Interviewer: The target is a DUF5615 domain-containing protein from Cytophagales, possibly a single domain of it.

Its sequence is: MTFLADENFPVTAFRLLLESGFDIKHIAFDMPSITDVDVTELAIKENRIILTFDGDYGTLIFKFGYRPLGVVYFRLQNITAAEPAYIVRNLMKEGYELVNMHTVVENDKIRQRRIQ

The starting 65-residue minibinder is: MSATNKDMLELLKFIREIEEMVKEKGLPPLAPEFVEKFRRYVEKNFPPELWEQAMRFFILIMRSL

Backbone model:
Amino acid sequence: MTFLADENFPVTAFRLLLESGFDIKHIAFDMPSITDVDVTELAIKENRIILTFDGDYGTLIFKFGYRPLGVVYFRLQNITAAEPAYIVRNLMKEGYELVNMHTVVENDKIRQRRIQ
Amino acid sequence: MSATNKDMLELLKFIREIEEMVKEKGLPPLAPEFVEKFRRYVEKNFPPELWEQAMRFFILIMRSL
Repeated sequence: MTFLADENFPVTAFRLLLESGFDIKHIAFDMPSITDVDVTELAIKENRIILTFDGDYGTLIFKFGYRPLGVVYFRLQNITAAEPAYIVRNLMKEGYELVNMHTVVENDKIRQRRIQ
Repeated sequence: MSATNKDMLELLKFIREIEEMVKEKGLPPLAPEFVEKFRRYVEKNFPPELWEQAMRFFILIMRSL
């Protein structure tokens, strides 16, 4: 399972995931300053799950019909730069299906909607 | 041409060494000596197609300090 961190994903979390053996790219390195549409198209091309703090990907999927492999949307307050990495690792440990899902991470719950 | 995960790990390791030098010297993170040190590292270890990307990523990281 491979990931694409969008531009605002914390570099600290990116470092932790990469060091843990995840196959992950960061937009700030590969294609800085591209739009959410461009990020989504890259994720589809490379078959990567998008990691983002931006809610606009839901609109692209459910209103405009884009079909990325998956999205993890961090809708969280007052977190450290490292916490998104721990959250991704926990989602994997707990057996959440991330493929074909728009996954929303909130303070005390995980909400998922199938992309199809 | 994109960097491999191994290349990214080495890049981030070198950036972390510069971060420690910034802390030790108490200079601005983008002081010329740090920028030049990173530029020389990238020019030695990465193909030219990746130099702009690597420099931009470095600047992004150092500005977040």

What is the site like?

Designer: The target offers nonpolar side chains, including Val11, Phe14, Leu18, Phe29 and Pro32, alongside charged ones such as Arg15, Glu19 and Asp30. The binder meets them mainly with helices 1 and 3. Every structure here is computed, and every verdict on binding comes from a predicted score, not a measurement.

Interviewer: What does the binder mutation Arg56→Met do?

Designer: It is computed to be unfavorable. Arg56, in helix 3, rests against target Pro32, and with methionine the binder has no reliable placement. A long nonpolar chain apparently cannot stand in for arginine.

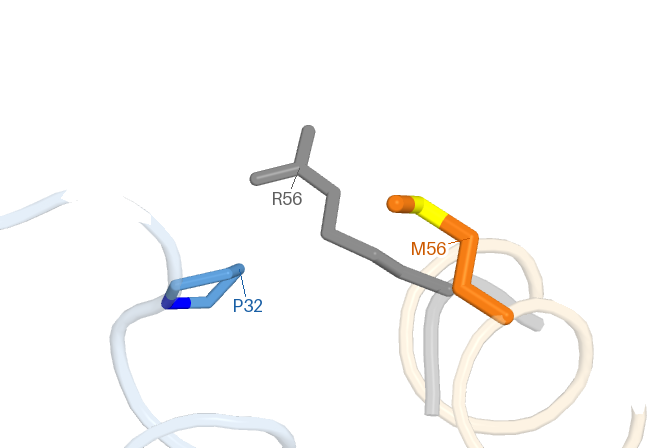
Arg56→Met is shown with the old side chain in gray, the new one in orange and target Pro32 in blue. These views use one predicted model apiece and draw its polar contacts as dashes; the text follows the consensus of the predictions, so the two can differ.

Interviewer: And Met8→Gln, Leu11→Ile, Phe57→Met and Ile61→Phe together?

Designer: That design scores far below the template, meaning the best design so far, here the starting one. Binder Met8, Leu11 and Phe57 surround target Phe29, while Ile61 meets target Val11. The altered binder cannot be placed with confidence, perhaps because this nonpolar cluster is disturbed, but no single mutation can be blamed.

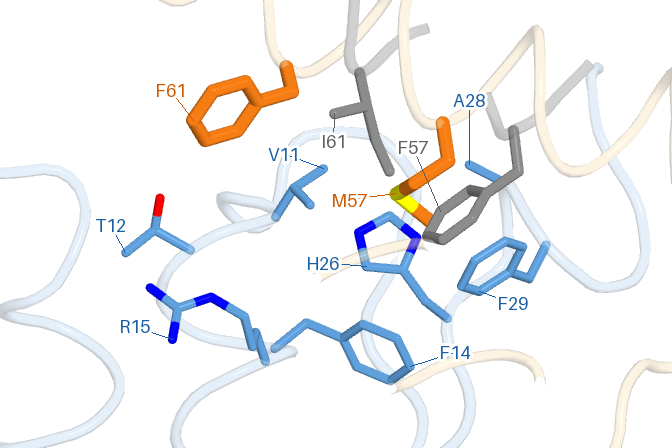
Phe57→Met and Ile61→Phe appear among target residues including Val11, Phe14 and Phe29.

Interviewer: What about Phe57→Met alone?

Designer: It scores about level with the template and is not kept. The helix 3 ring touches target Val11, Phe14, His26, Ala28 and Phe29, whereas methionine retains only Phe29. Binder Leu60 comes against target Ala28 and Phe29, which may compensate.

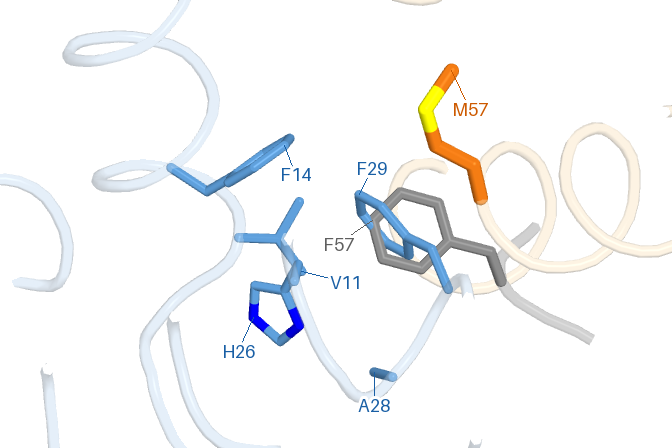
Phe57→Met is drawn with target Val11, Phe14, His26, Ala28 and Phe29.

Interviewer: How does Leu9→Ile, in helix 1, fare?

Designer: The score is essentially unchanged, so the template stands. Isoleucine keeps leucine's contact with target Leu18 but loses target Glu19, while binder Asn5 gains a hydrogen bond to target Asp23. Either aliphatic shape seems adequate here.

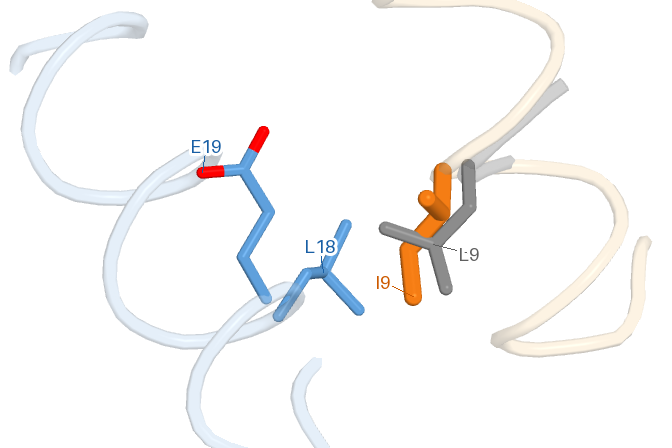
Leu9→Ile lies beside target Leu18 and Glu19.

Interviewer: Suppose Ala3→Glu, Leu9→Phe, Ile15→Val and Arg16→Ile come together?

Designer: The modelled interface deteriorates sharply, leaving no dependable arrangement. In the template, binder Ala3 touches target Phe29, Leu9 meets target Leu18, Ile15 grazes target Arg15, and Arg16 forms a salt bridge with target Glu19. Added charge, added bulk or the missing bridge could each contribute.

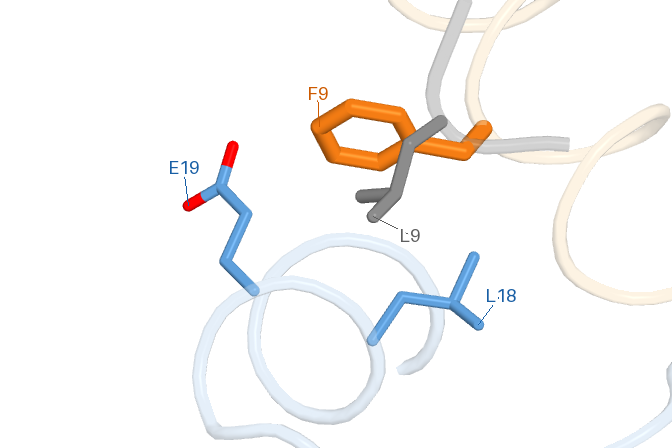
Leu9→Phe is shown near target Leu18 and Glu19.

Interviewer: What follows from Glu19→Arg on the binder?

Designer: The design is far inferior by the score. This helix 1 glutamate pairs with target Arg15, and the mutant has no trustworthy docking. Repulsion between the facing arginines is a likely reason.

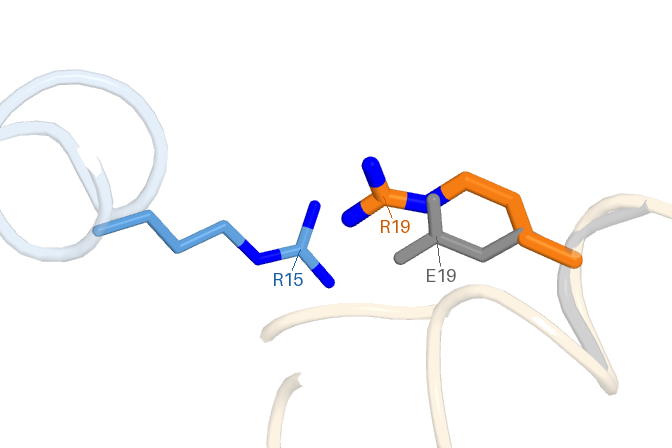
Binder Glu19→Arg is shown near target Arg15, with the variant laid onto the earlier design's pose.

Interviewer: And Met8→Gly?

Designer: That is computed to be strongly unfavorable. Met8 reaches from helix 1 to target Phe14, Leu18 and Phe29, and without it the binder's position is uncertain. Glycine probably leaves that patch uncovered, and its flexibility may also loosen the helix.

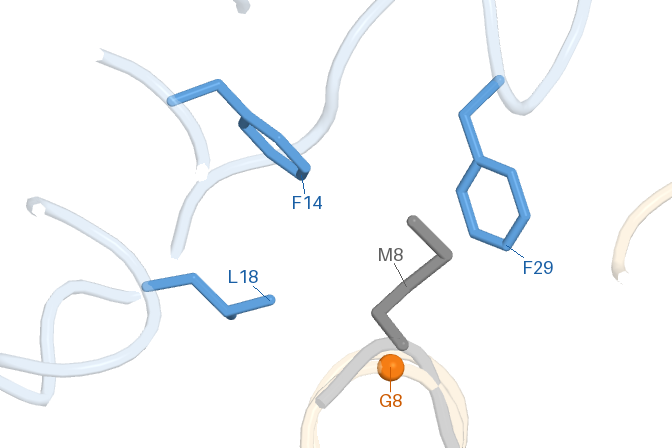
Met8→Gly appears with target Phe14, Leu18 and Phe29.

Interviewer: How about Met8→Phe, Arg16→Glu, Glu19→Gln and Arg56→Glu?

Designer: The combination scores far below the template, with no credible complex. A rigid ring may fit poorly where methionine bends among target Phe14, Leu18 and Phe29. Binder Glu16 could also repel target Glu19, the arginine's former partner, but these effects cannot be separated from the other mutations.

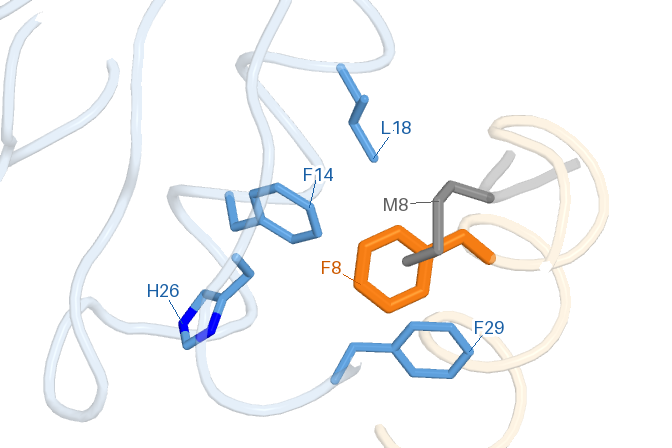
Met8→Phe is drawn among target Phe14, Leu18, His26 and Phe29.

Interviewer: What happens with Phe57→Tyr?

Designer: The modelled interface deteriorates greatly, and the binder finds no convincing position. Tyrosine adds only a hydroxyl, but the original ring sits in largely nonpolar surroundings, including target Val11, Phe14 and Phe29. That hydroxyl may lack room or a hydrogen-bonding partner.

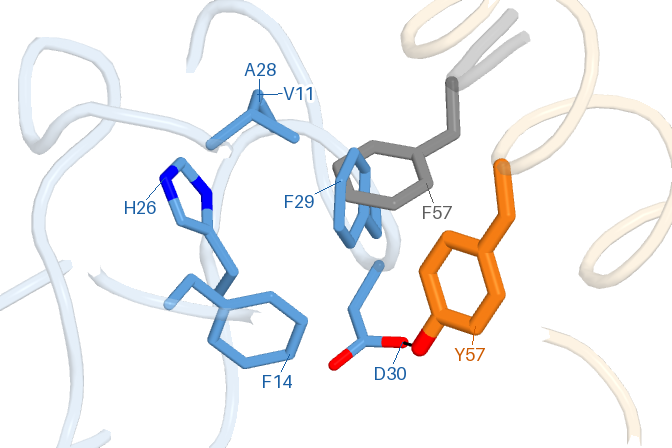
Phe57→Tyr appears with target residues including Val11, Phe14, His26 and Phe29.

Interviewer: And Ile61→Phe by itself?

Designer: It is inferior by the score. In helix 3, isoleucine touches target Val11, and the ring additionally reaches Phe14 and Arg15. However, binder Leu12 loses target Phe14, Phe57 loses target Ala28, and Gln53 loses its hydrogen bond to the target Phe29 backbone. The larger residue seems to gain at its neighbours' expense.

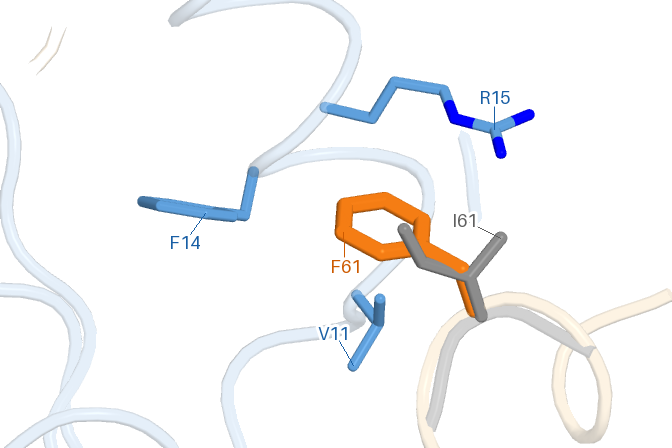
Ile61→Phe is shown with target Val11, Phe14 and Arg15, the old binder laid onto the new pose.

Interviewer: Where does Arg56→Glu alone land?

Designer: It scores below the template. The arginine lying against target Pro32 gives way to a shorter, acidic residue, and the docking becomes uncertain. Since methionine also falls short, arginine's positive, hydrogen-donating tip may matter.

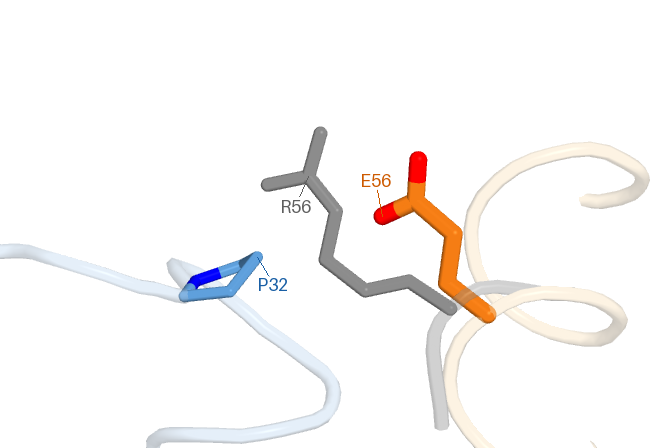
Arg56→Glu is pictured beside target Pro32.

Interviewer: What does Arg16→Met do?

Designer: The modelled interface improves, and this design becomes the template. In helix 1, Arg16 bridges to target Glu19 but sits close to the positive target Arg15. Methionine instead lies against Arg15, plausibly replacing repulsion with packing. Binder Asn5 gains a hydrogen bond to target Asp23, while binder Glu19 loses its salt bridge to target Arg15, suggesting that bridge is dispensable.

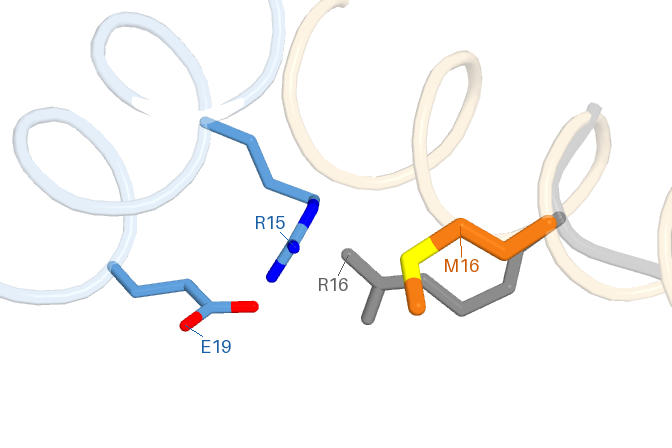
Arg16→Met appears with target Arg15 and Glu19.

Interviewer: On that template, what about Ala3→Leu, Met16→Arg, Glu19→Asp and Gln53→Ser?

Designer: The set is computed to be favorable and is carried forward whole. In the opening loop, Leu3 trades alanine's contact with target Phe29 for a backbone hydrogen bond to target Asp30. In helix 3, Ser53 keeps glutamine's bond to the target Phe29 backbone, shifts its packing to Asp30 and hydrogen-bonds there too. Binder Asp19 has no steady partner, and Arg16 again bridges to target Glu19 beside target Arg15. Engaging Asp30 may outweigh the restored repulsion, though no mutation is isolated.

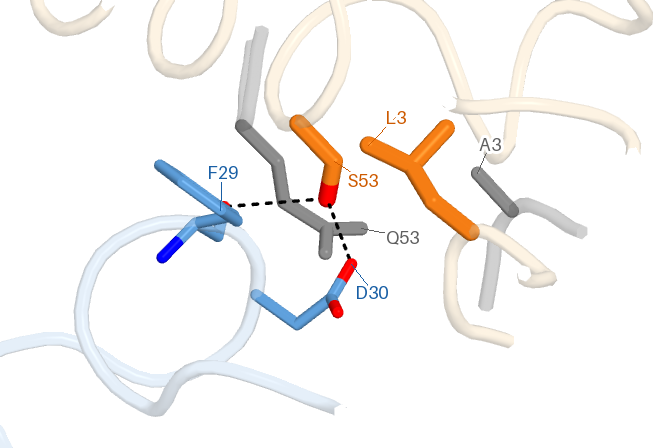
Gln53→Ser and Ala3→Leu are drawn with target Phe29 and Asp30.

Interviewer: How does Ile61→Lys fare?

Designer: By the score it is far inferior. Ile61 now touches both Val11 and Arg15 of the target, and the lysine design cannot be docked reliably. A positive charge probably suits neither the nonpolar valine nor the positive arginine.

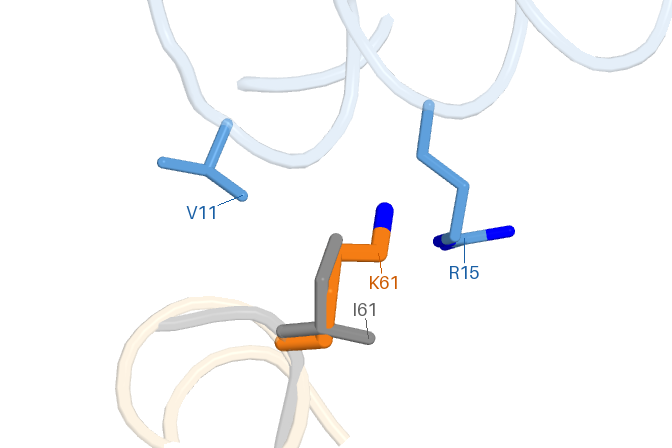
Ile61→Lys is shown near target Val11 and Arg15, with the variant laid onto the earlier design's pose.

Interviewer: And Ser2→Lys, Met8→Trp, Leu12→Tyr and Ser64→Tyr?

Designer: They are computed to be highly unfavorable, with no settled placement. In the template, binder Ser2 hydrogen-bonds to target Lys25, which another lysine could repel. Met8 covers the patch around target Phe14, Leu12 meets target Arg15 and Glu19, and Ser64 touches target Val11. Large rings may crowd these spots, but the individual effects are unknown.

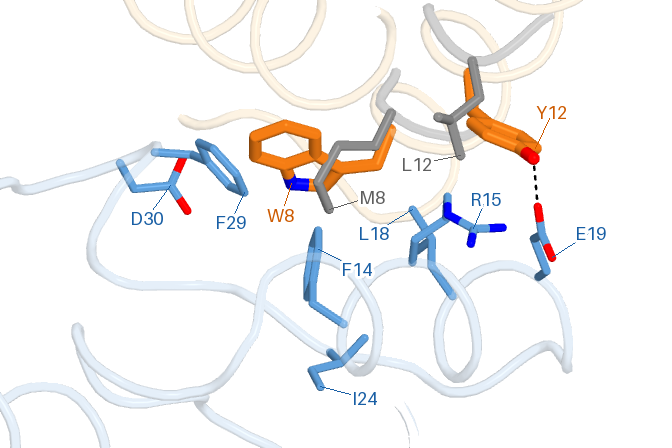
Met8→Trp and Leu12→Tyr appear among target residues including Phe14, Arg15, Leu18 and Phe29.

Interviewer: What comes of Arg56→Ala?

Designer: It scores far below the template. Here Arg56 hydrogen-bonds to the target Phe29 backbone and leans on target Pro32, whereas alanine only brushes Phe29. Binder Leu3 also loses its bond to target Asp30. Together with the methionine and glutamate designs, this suggests that both reach and hydrogen-bond donation count.

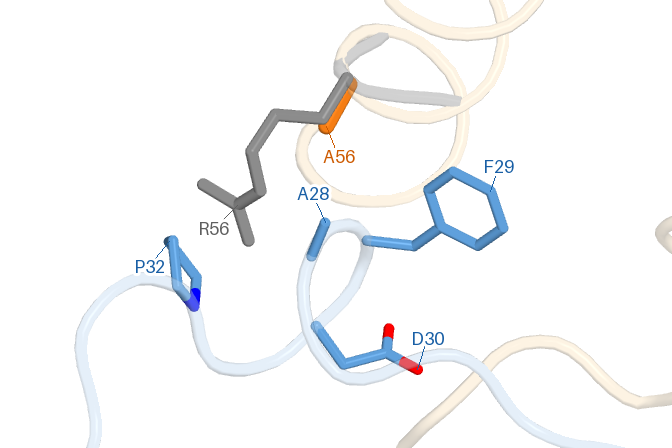
Arg56→Ala is drawn with target Ala28, Phe29, Asp30 and Pro32.

Interviewer: And Phe57→Met on the current template?

Designer: It is superior by the score and is kept. In this template the ring contacts only target Phe29, which methionine preserves, and binder Leu3 gains contact with Phe29 too. The same mutation is neutral in the starting design, perhaps because there the ring has a broader footprint to give up.

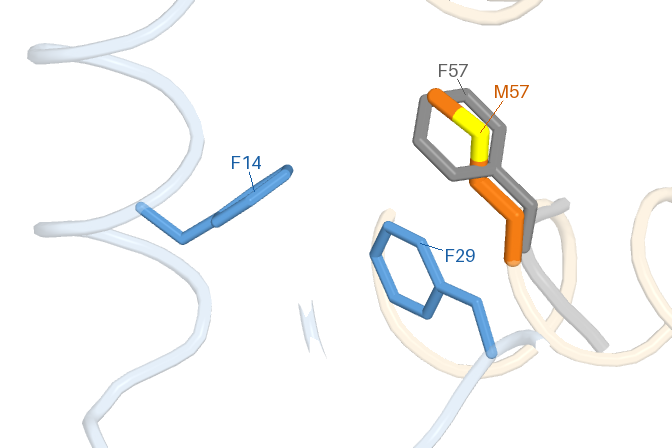
Phe57→Met is shown beside target Phe14 and Phe29.

Interviewer: Which design is best overall?

Designer: That one, which scores far above the start and has a confidently predicted interface. It carries Ala3→Leu, Glu19→Asp, Gln53→Ser and Phe57→Met, with position 16 back at arginine.

Its sequence is: MSLTNKDMLELLKFIREIDEMVKEKGLPPLAPEFVEKFRRYVEKNFPPELWESAMRMFILIMRSL

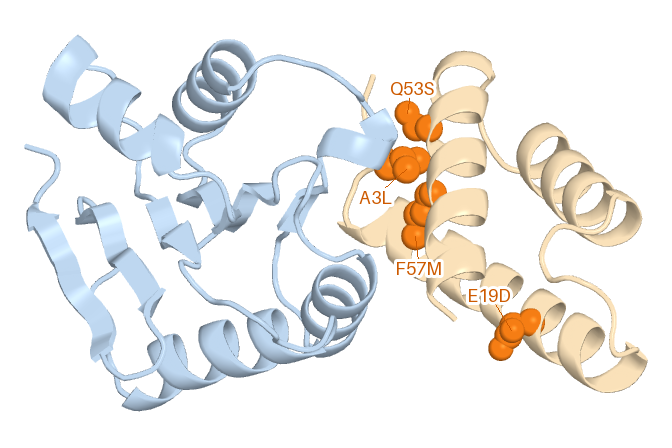
The final complex has the target in pale blue, the binder in pale orange and the side chains that differ from the start as orange spheres.

Interviewer: So what does this target want from a binder?

Designer: The predictions favor nonpolar side chains of moderate bulk over the target's hydrophobic surface. Binder Met8 covers target Phe14, Leu18 and Phe29, and binder Leu3, Met57 and Leu60 join it around Phe29. Leucine or isoleucine serves at position 9, and isoleucine suits position 61 against target Val11.

Around that core, they favor hydrogen bonds. Binder Arg56 reaches the backbone of target Phe29 and Asp30, and outscores every replacement tried. Ser53 and the Leu3 backbone also engage target Asp30, although their support comes from a combined change. Position 16 accepts arginine, but methionine scores higher in the direct comparison, and the salt bridge from binder position 19 appears optional.

The predictions argue against new positive charges at binder positions 19 and 61, near target Arg15, and against glycine at 8, tyrosine at 57 and phenylalanine at 61. Polar or aromatic replacements for Met8 are suspect too, though they appear only in combinations.